Engineer: The target is a winged helix-turn-helix transcriptional regulator from a Candidatus Bathyarchaeota archaeon. Its site is mostly helical, mixing hydrophobic and charged side chains.

The target sequence is: MSITLSPIGREDIKNLETALLIETLFRKDVLEALKDPSQRITWLTSLGIAAGALAREKAKMTIRQIAEELGISEATVRSHLTGKTKAGQLVRETYEKFLKEGVTMKSLEILLSKDEINNKINELENTIEELKKKLEELKNLLK

The starting design, a 64-residue minibinder, is: DDDSDDESEEFRLMLAVAAAVQVFFDAERKARKNGGDEEEEEEVEEAAKRLDELLDPFFDLAYN

This is the structural model for those sequences.
Amino acid sequence: MSITLSPIGREDIKNLETALLIETLFRKDVLEALKDPSQRITWLTSLGIAAGALAREKAKMTIRQIAEELGISEATVRSHLTGKTKAGQLVRETYEKFLKEGVTMKSLEILLSKDEINNKINELENTIEELKKKLEELKNLLK
Amino acid sequence: DDDSDDESEEFRLMLAVAAAVQVFFDAERKARKNGGDEEEEEEVEEAAKRLDELLDPFFDLAYN
């Protein structure tokens, strides 16, 4: 249930990386940026790299080790870790929030259910179709 | 009128979005590390498509 903010092993790193990513992703300003579909995937990729880089920095990995594990250049790693990128700034803000307030239980539930959530995507796709239908019915009632 | 039901649906949709995001990041990182052959790029594209399919209803629910 707990996420360490000073990871030692690979499982600790992966858990911190995921917590940073999920908590940052559902920030209101980040969700606002994701409304633009033309930049959505580029933005998410940057967030994932920034989260992975920060978690590995906290595990005391070198810039070279981080770059090799993430499959990116050392310059890109440095850019995220030094706050030259927006994704790097946001993920570091999330880390500082964890230091002050702890990791939220909602984020922890998401982390612990990764494999089950993949299976639930299909179930929720059906639910999403029902919600779209209900929204259309409500819009028609308003006409 | 019952806001708790809406928050429960939002949380379940957040779970689906989070899962789709994780699938996307795992696929994208794998493709990046392995040079991005056709199968790996197809996995990335499929994961991105799932994300788009989940995010549009999420924004409608949260921002409409």

Analyst: The structures, and every verdict on whether binding rises, falls or holds, are computed rather than measured. Each variant is built on and compared with the template, the best design so far.

Engineer: Which binds more strongly, V17W+F24S+A48M+F59L or the starting template?

Analyst: The template, by a large predicted margin. Binder V17 rests on target F26, F24 and A48 on target I41, and F59 on target L31, L34 and K35. Resizing them together may spoil this hydrophobic fit, but the variant cannot be placed reliably.

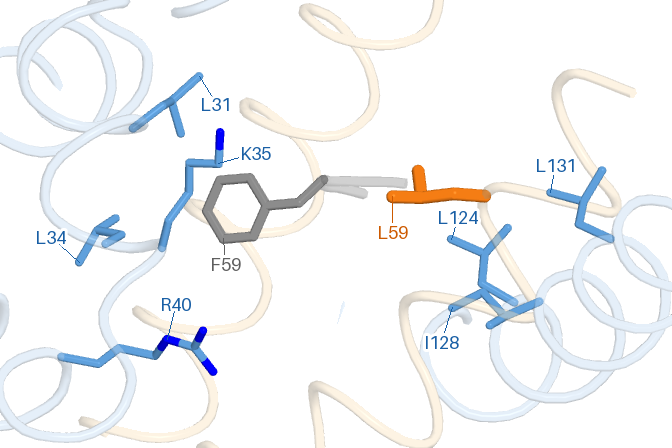
F59L overlaid on the earlier pose, with the old side chain gray, the new orange, and target residues including L31, L34 and K35 blue. Throughout, dashed lines are the polar contacts of just the one model drawn; only those that persist from model to model count as bonds in the text.

Engineer: How would A19F+F24L+K33R fare?

Analyst: It is predicted to match the template, which stays. Binder position 19 still lacks a steady partner, L24 keeps target I41, and R33 only grazes target E69. Leucine seems an adequate hydrophobic replacement here.

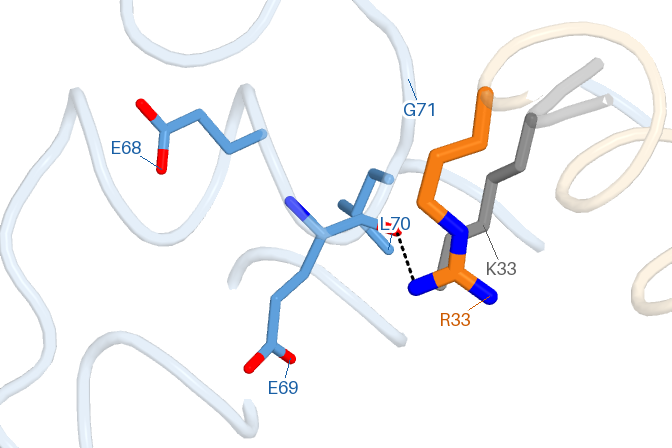
K33R beside target E68, E69 and G71.

Engineer: How would A20S+R32E+R50Y change the interaction?

Analyst: It is expected to weaken it, and no reliable pose emerges. Of these binder residues, only R32 has steady contacts beforehand, including hydrogen bonds to the target backbone at L70 and G71. Glutamate cannot donate those, a plausible cause.

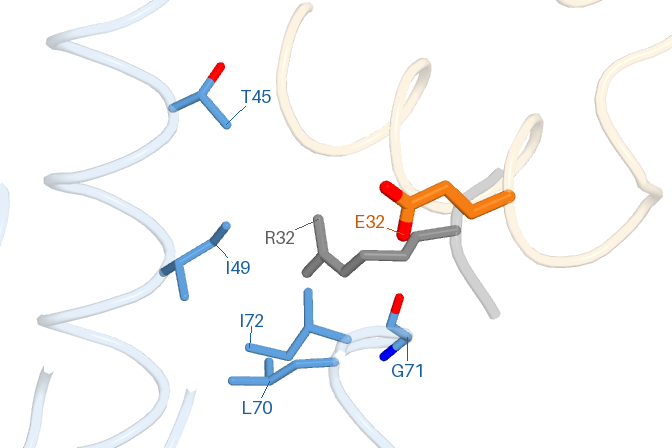
R32E near target I49, L70, G71 and I72.

Engineer: Would L15V+Q22E+R29I be preferred?

Analyst: Yes, it is predicted to bind better and becomes the template. Binder V15 keeps target I110 and trades I117 for S113, while binder position 22 remains peripheral. I29 retains target L70, shedding both arginine's salt bridge to target E17 and its proximity to the positive target R56. Binder D26 gains a salt bridge with target K14, though close to the like-charged E17. No single substitution can take the credit.

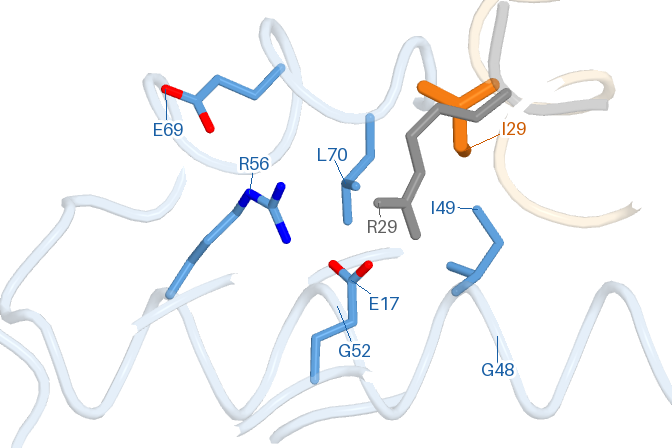
R29I among target E17, R56 and L70.

Engineer: Is M14L+R32H+L51N predicted to bind more strongly?

Analyst: No, far more weakly, with no dependable pose. In the template, M14 lies against target F26, K106 and I110, R32 against target G71 and I72, and L51 against target L44. Altered shape or added polarity might disrupt that packing.

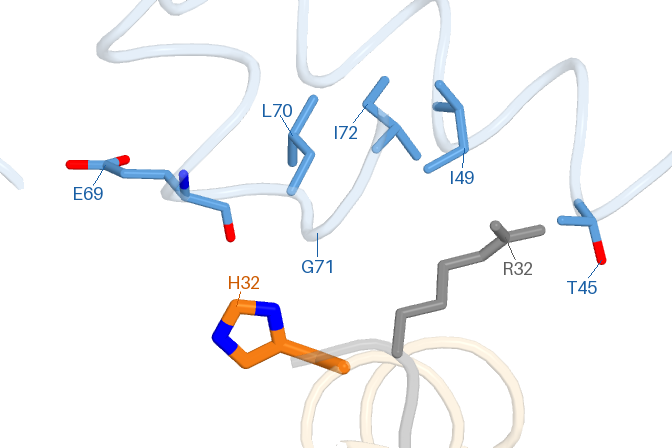
R32H overlaid on the earlier pose, near target L70, G71 and I72.

Engineer: A18Y+F24L+R32Y+K33H: gain, loss or wash?

Analyst: A large predicted loss. Binder Y18 reaches beyond target I22 to T18, I110 and K114. However, L24 loses target T45, Y32 loses target I72, H33 scarcely reaches target E69, and binder D26 loses its salt bridge. These losses may outweigh tyrosine's added reach.

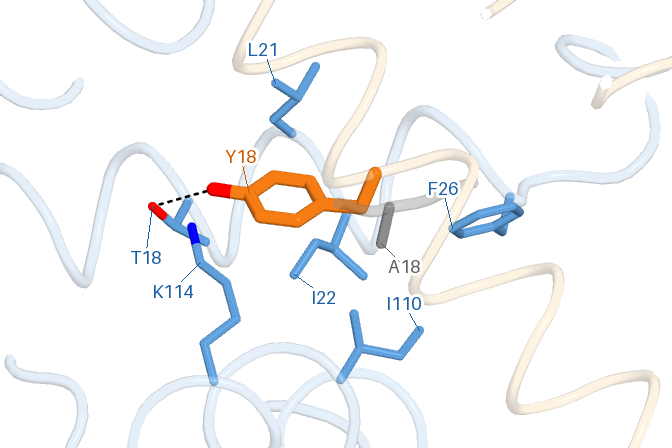
A18Y among target T18, I22, I110 and K114.

Engineer: Rank A18E+L51Q+D52N against the template.

Analyst: The template is predicted to be far stronger, and the variant's placement is uncertain. Binder A18 and L51 normally meet target I22 and L44, and D52 pairs with target R40. Burying glutamate's charge beside an isoleucine could be costly.

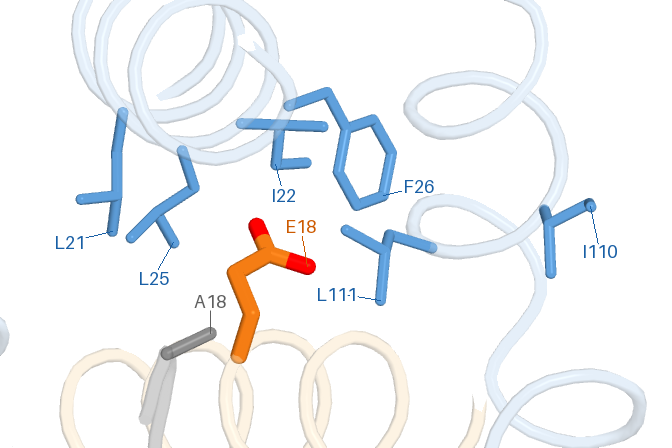
A18E near target I22, F26 and I110.

Engineer: Were the binder to carry F25R+D52N+L55F+F58Y, how would it fare?

Analyst: Better, by prediction, and it becomes the template. Binder R25 gives up target G48 and I49 but forms a salt bridge with E17, despite the target's positive K14 nearby. N52 holds target R40 by a hydrogen bond instead of a salt bridge. The larger F55 adds target L34 and L44, while Y58 keeps target F26 and L31. Charge pairing and fuller packing may both contribute.

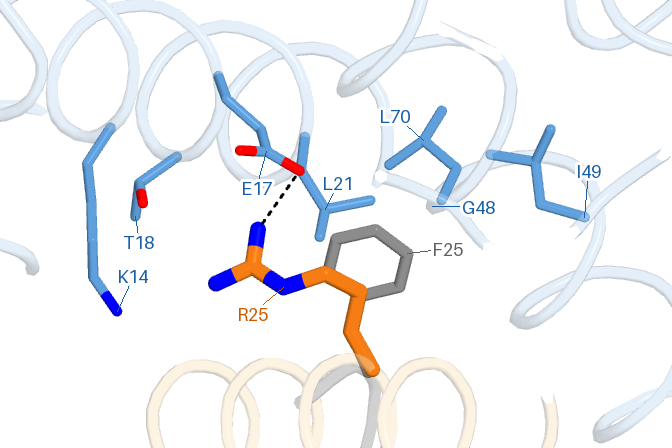
F25R beside target K14, E17 and G48.

Engineer: What would F11W+R32E+A48V+Y63W do to binding?

Analyst: It is predicted to weaken it. Binder W11 loses target I110 and S113, and E32 loses target I49, I72 and the backbone bond to L70. V48 keeps target I41 and W63 adds target K28 and E32, apparently without compensating.

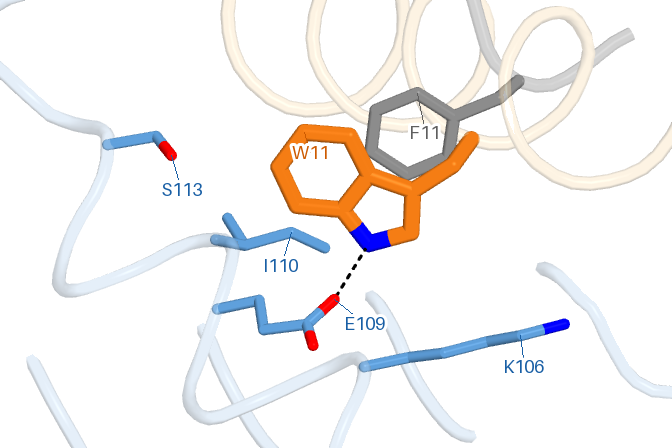
F11W near target E109, I110 and S113.

Engineer: Would A18Q+R25D+L51V+F59I be preferred?

Analyst: No, predicted binding is similar, so the template stays. Binder Q18 adds target F26 and I110, but D25 faces the like-charged target E17, V51 loosens from target I41 and L44, and I59 keeps only target K35. Gains and losses may cancel.

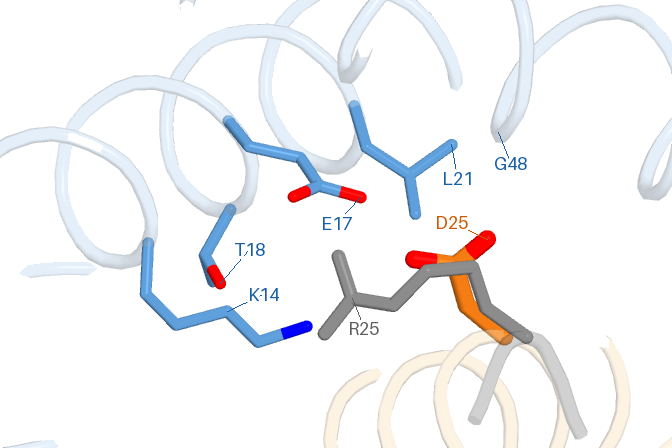
R25D beside target K14, E17 and L21.

Engineer: Is A18V+L54A+Y63D predicted to bind more strongly?

Analyst: Yes, and it becomes the template. Binder V18 extends from target I22 to F26, I110 and K114, plausibly filling space that alanine leaves empty. D63 replaces tyrosine's packing against target K35 with a salt bridge. Binder position 54 has no steady contact either way.

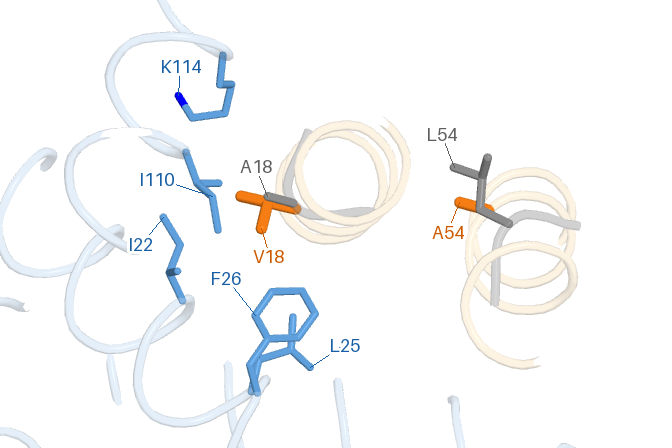
A18V and L54A, with target I22, F26, I110 and K114.

Engineer: Quick check on F11I+V15P+R25N+L51F: gain, loss or wash?

Analyst: A large computed loss. Binder positions 11 and 15 both let go of the target helix bearing I110 and S113, perhaps because proline distorts the binder's first helix. N25 swaps the salt bridge to target E17 for a hydrogen bond, while F51 adds target R40.

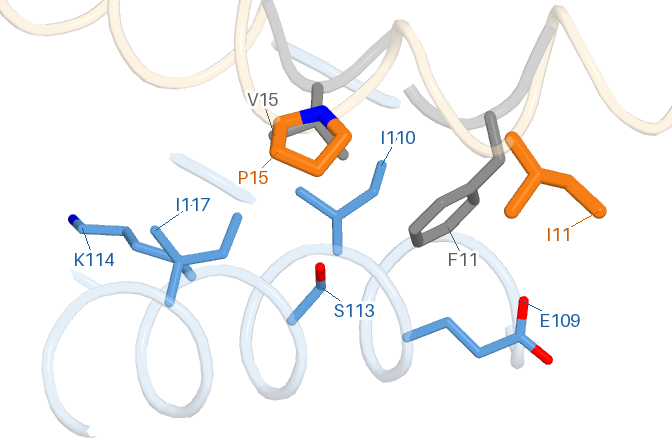
F11I and V15P near target E109, I110 and S113.

Engineer: Which is stronger, D1S+S4D+K33R+L51A or the template?

Analyst: The variant is predicted to be stronger and becomes the template. Binder R33 settles against target E69, A51 mostly withdraws from target L44, and binder positions 1 and 4 make no steady contact. Binder V21 gains target L25, and N52 adds a backbone hydrogen bond with target R40. The smaller alanine may permit closer seating, though nothing isolates it.

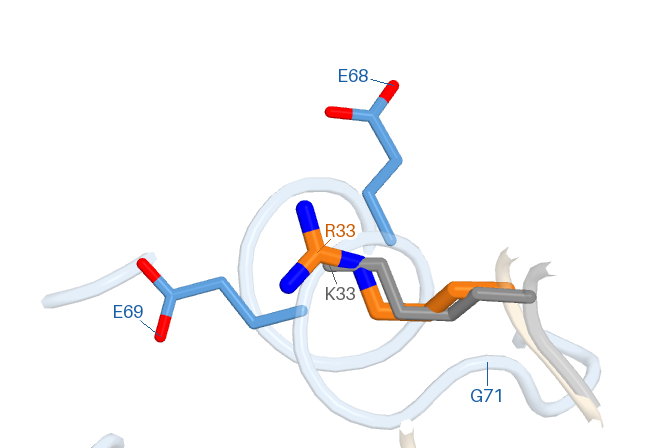
K33R near target E68, E69 and G71.

Engineer: How would V18A+E22M+F55L+D56E fare?

Analyst: On par, by prediction, so the template stays. Binder A18 keeps only target I22, M22 loses polar bonds to target T18 and K114, and L55 loses target L34 and L44. E56 preserves the salt bridge to target R40. The thinner contacts don't explain the tie.

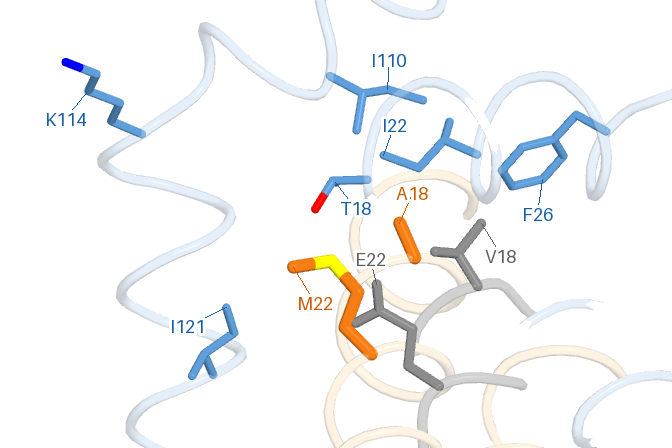
V18A and E22M near target T18, I22 and K114.

Engineer: How would E28Q+I29R+Y58F change the interaction?

Analyst: Little change is expected, and the template stays. Binder Q28 still hydrogen-bonds to target T45, and F58 still meets target F26 and L31. R29 bonds with target E17 and the G48 backbone, but repulsion from target R56 may offset that.

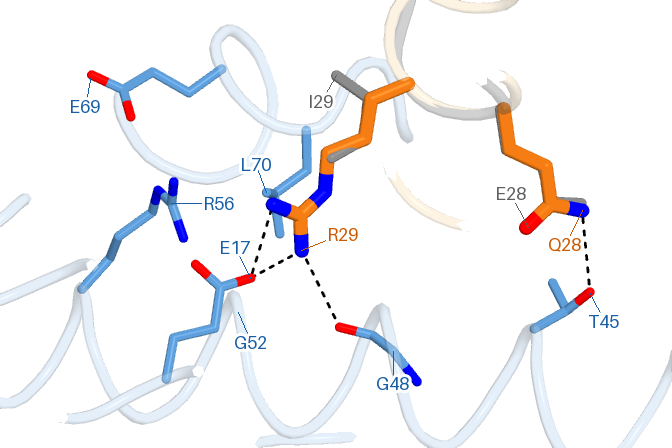
I29R and E28Q among target E17, T45, R56 and L70.

Engineer: Would F11W+R25T+N52L be preferred?

Analyst: No, the template is predicted to bind far better. Binder W11 adds target K106, but T25 loses the salt bridge to target E17. L52 trades its side-chain hydrogen bond with target R40 for packing against R40 and I41. Those polar losses may matter, despite new salt bridges to target K14.

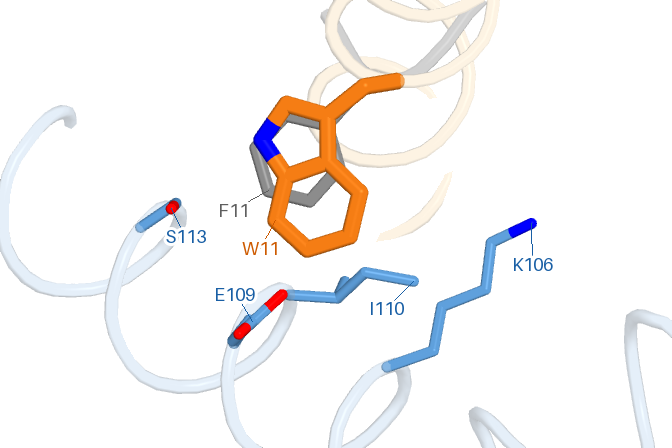
F11W beside target K106, E109, I110 and S113.

Engineer: Is E10Q+M14Q+V15P predicted to bind more strongly?

Analyst: No, much more weakly, and the binder shifts. Its Q10 loses a faint contact with target K106, Q14 merely brushes target F26, and P15 leaves target I110, S113 and K114 for I117. Losing methionine's hydrophobic surface while adding a helix breaker probably unseats this end.

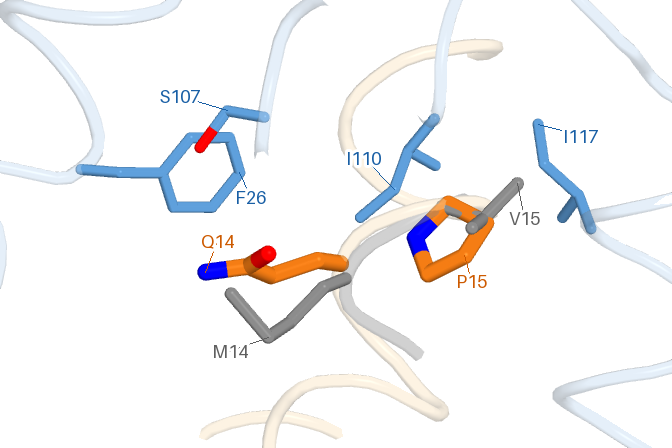
V15P and M14Q near target F26, I110 and I117, with the old binder overlaid on the new pose.

Engineer: Is A19D+I29L+Y58F a gain, loss or wash?

Analyst: A predicted loss. Binder D19 gains a salt bridge with target K114, while L29 and F58 keep their predecessors' partners. Binder V15 loses target K114 and V21 loses target L21, but the contacts offer no clear explanation.

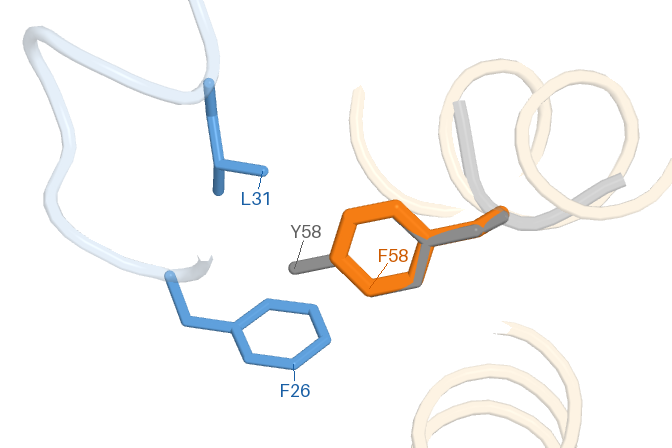
Y58F beside target F26 and L31.

Engineer: Rank R25H+E28N+N52E against the template.

Analyst: The template is predicted to be stronger. Binder H25 holds target E17 by a hydrogen bond rather than a salt bridge, the shorter N28 hardly reaches target T45, and E52 loses the side-chain hydrogen bond to target R40. Binder R32 also loses its bond to target L70, suggesting a generally weaker polar network.

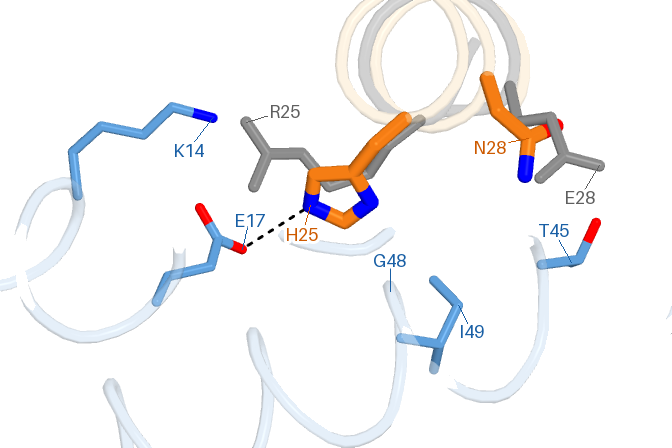
R25H and E28N near target E17, T45 and G48.

Engineer: Which design is best overall?

Analyst: The one combining L15V+Q22E+R29I, F25R+D52N+L55F+F58Y, A18V+L54A+Y63D and D1S+S4D+K33R+L51A. It is predicted to bind far better than the start, with a confidently modelled interface.

Its sequence is: SDDDDDESEEFRLMVAVVAAVEVFRDAEIKARRNGGDEEEEEEVEEAAKRANEAFDPYFDLADN

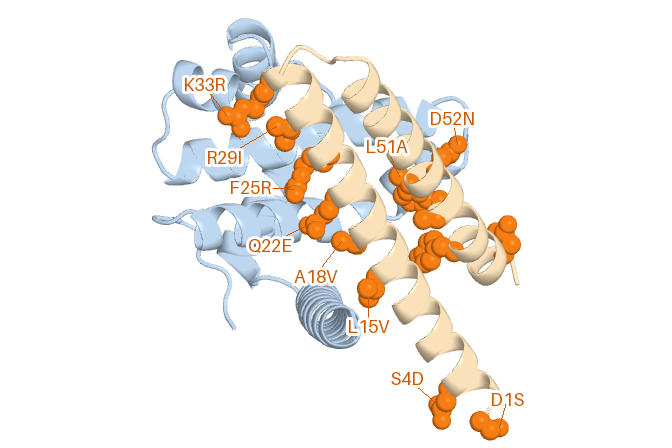
The final complex, with the target pale blue, the binder pale orange, and side chains that differ from the start as orange spheres.

Engineer: What does this target want from a binder?

Analyst: The predictions favor a hydrophobic face with well-matched polar groups, although grouped substitutions make each preference an inference. On the binder's first helix, F11, M14 and compact valines at 15, 17, 18 and 21 cover the target surface around I22, L25, F26 and I110. Binder F24 and A48 meet target I41, and aromatics at binder positions 55, 58 and 59 cover target F26, L31, L34 and L44.

For polar contacts, they favor binder R25 opposite target E17, glutamate or glutamine at 28 for target T45, R32 along the target's L70 to I72 stretch, and N52 with an acidic residue at 56 for target R40. They disfavor variants with proline at binder position 15, glutamate or tyrosine at 18, tryptophan at 11, or any tested replacement of M14 or R32. An added salt bridge does not guarantee a predicted gain.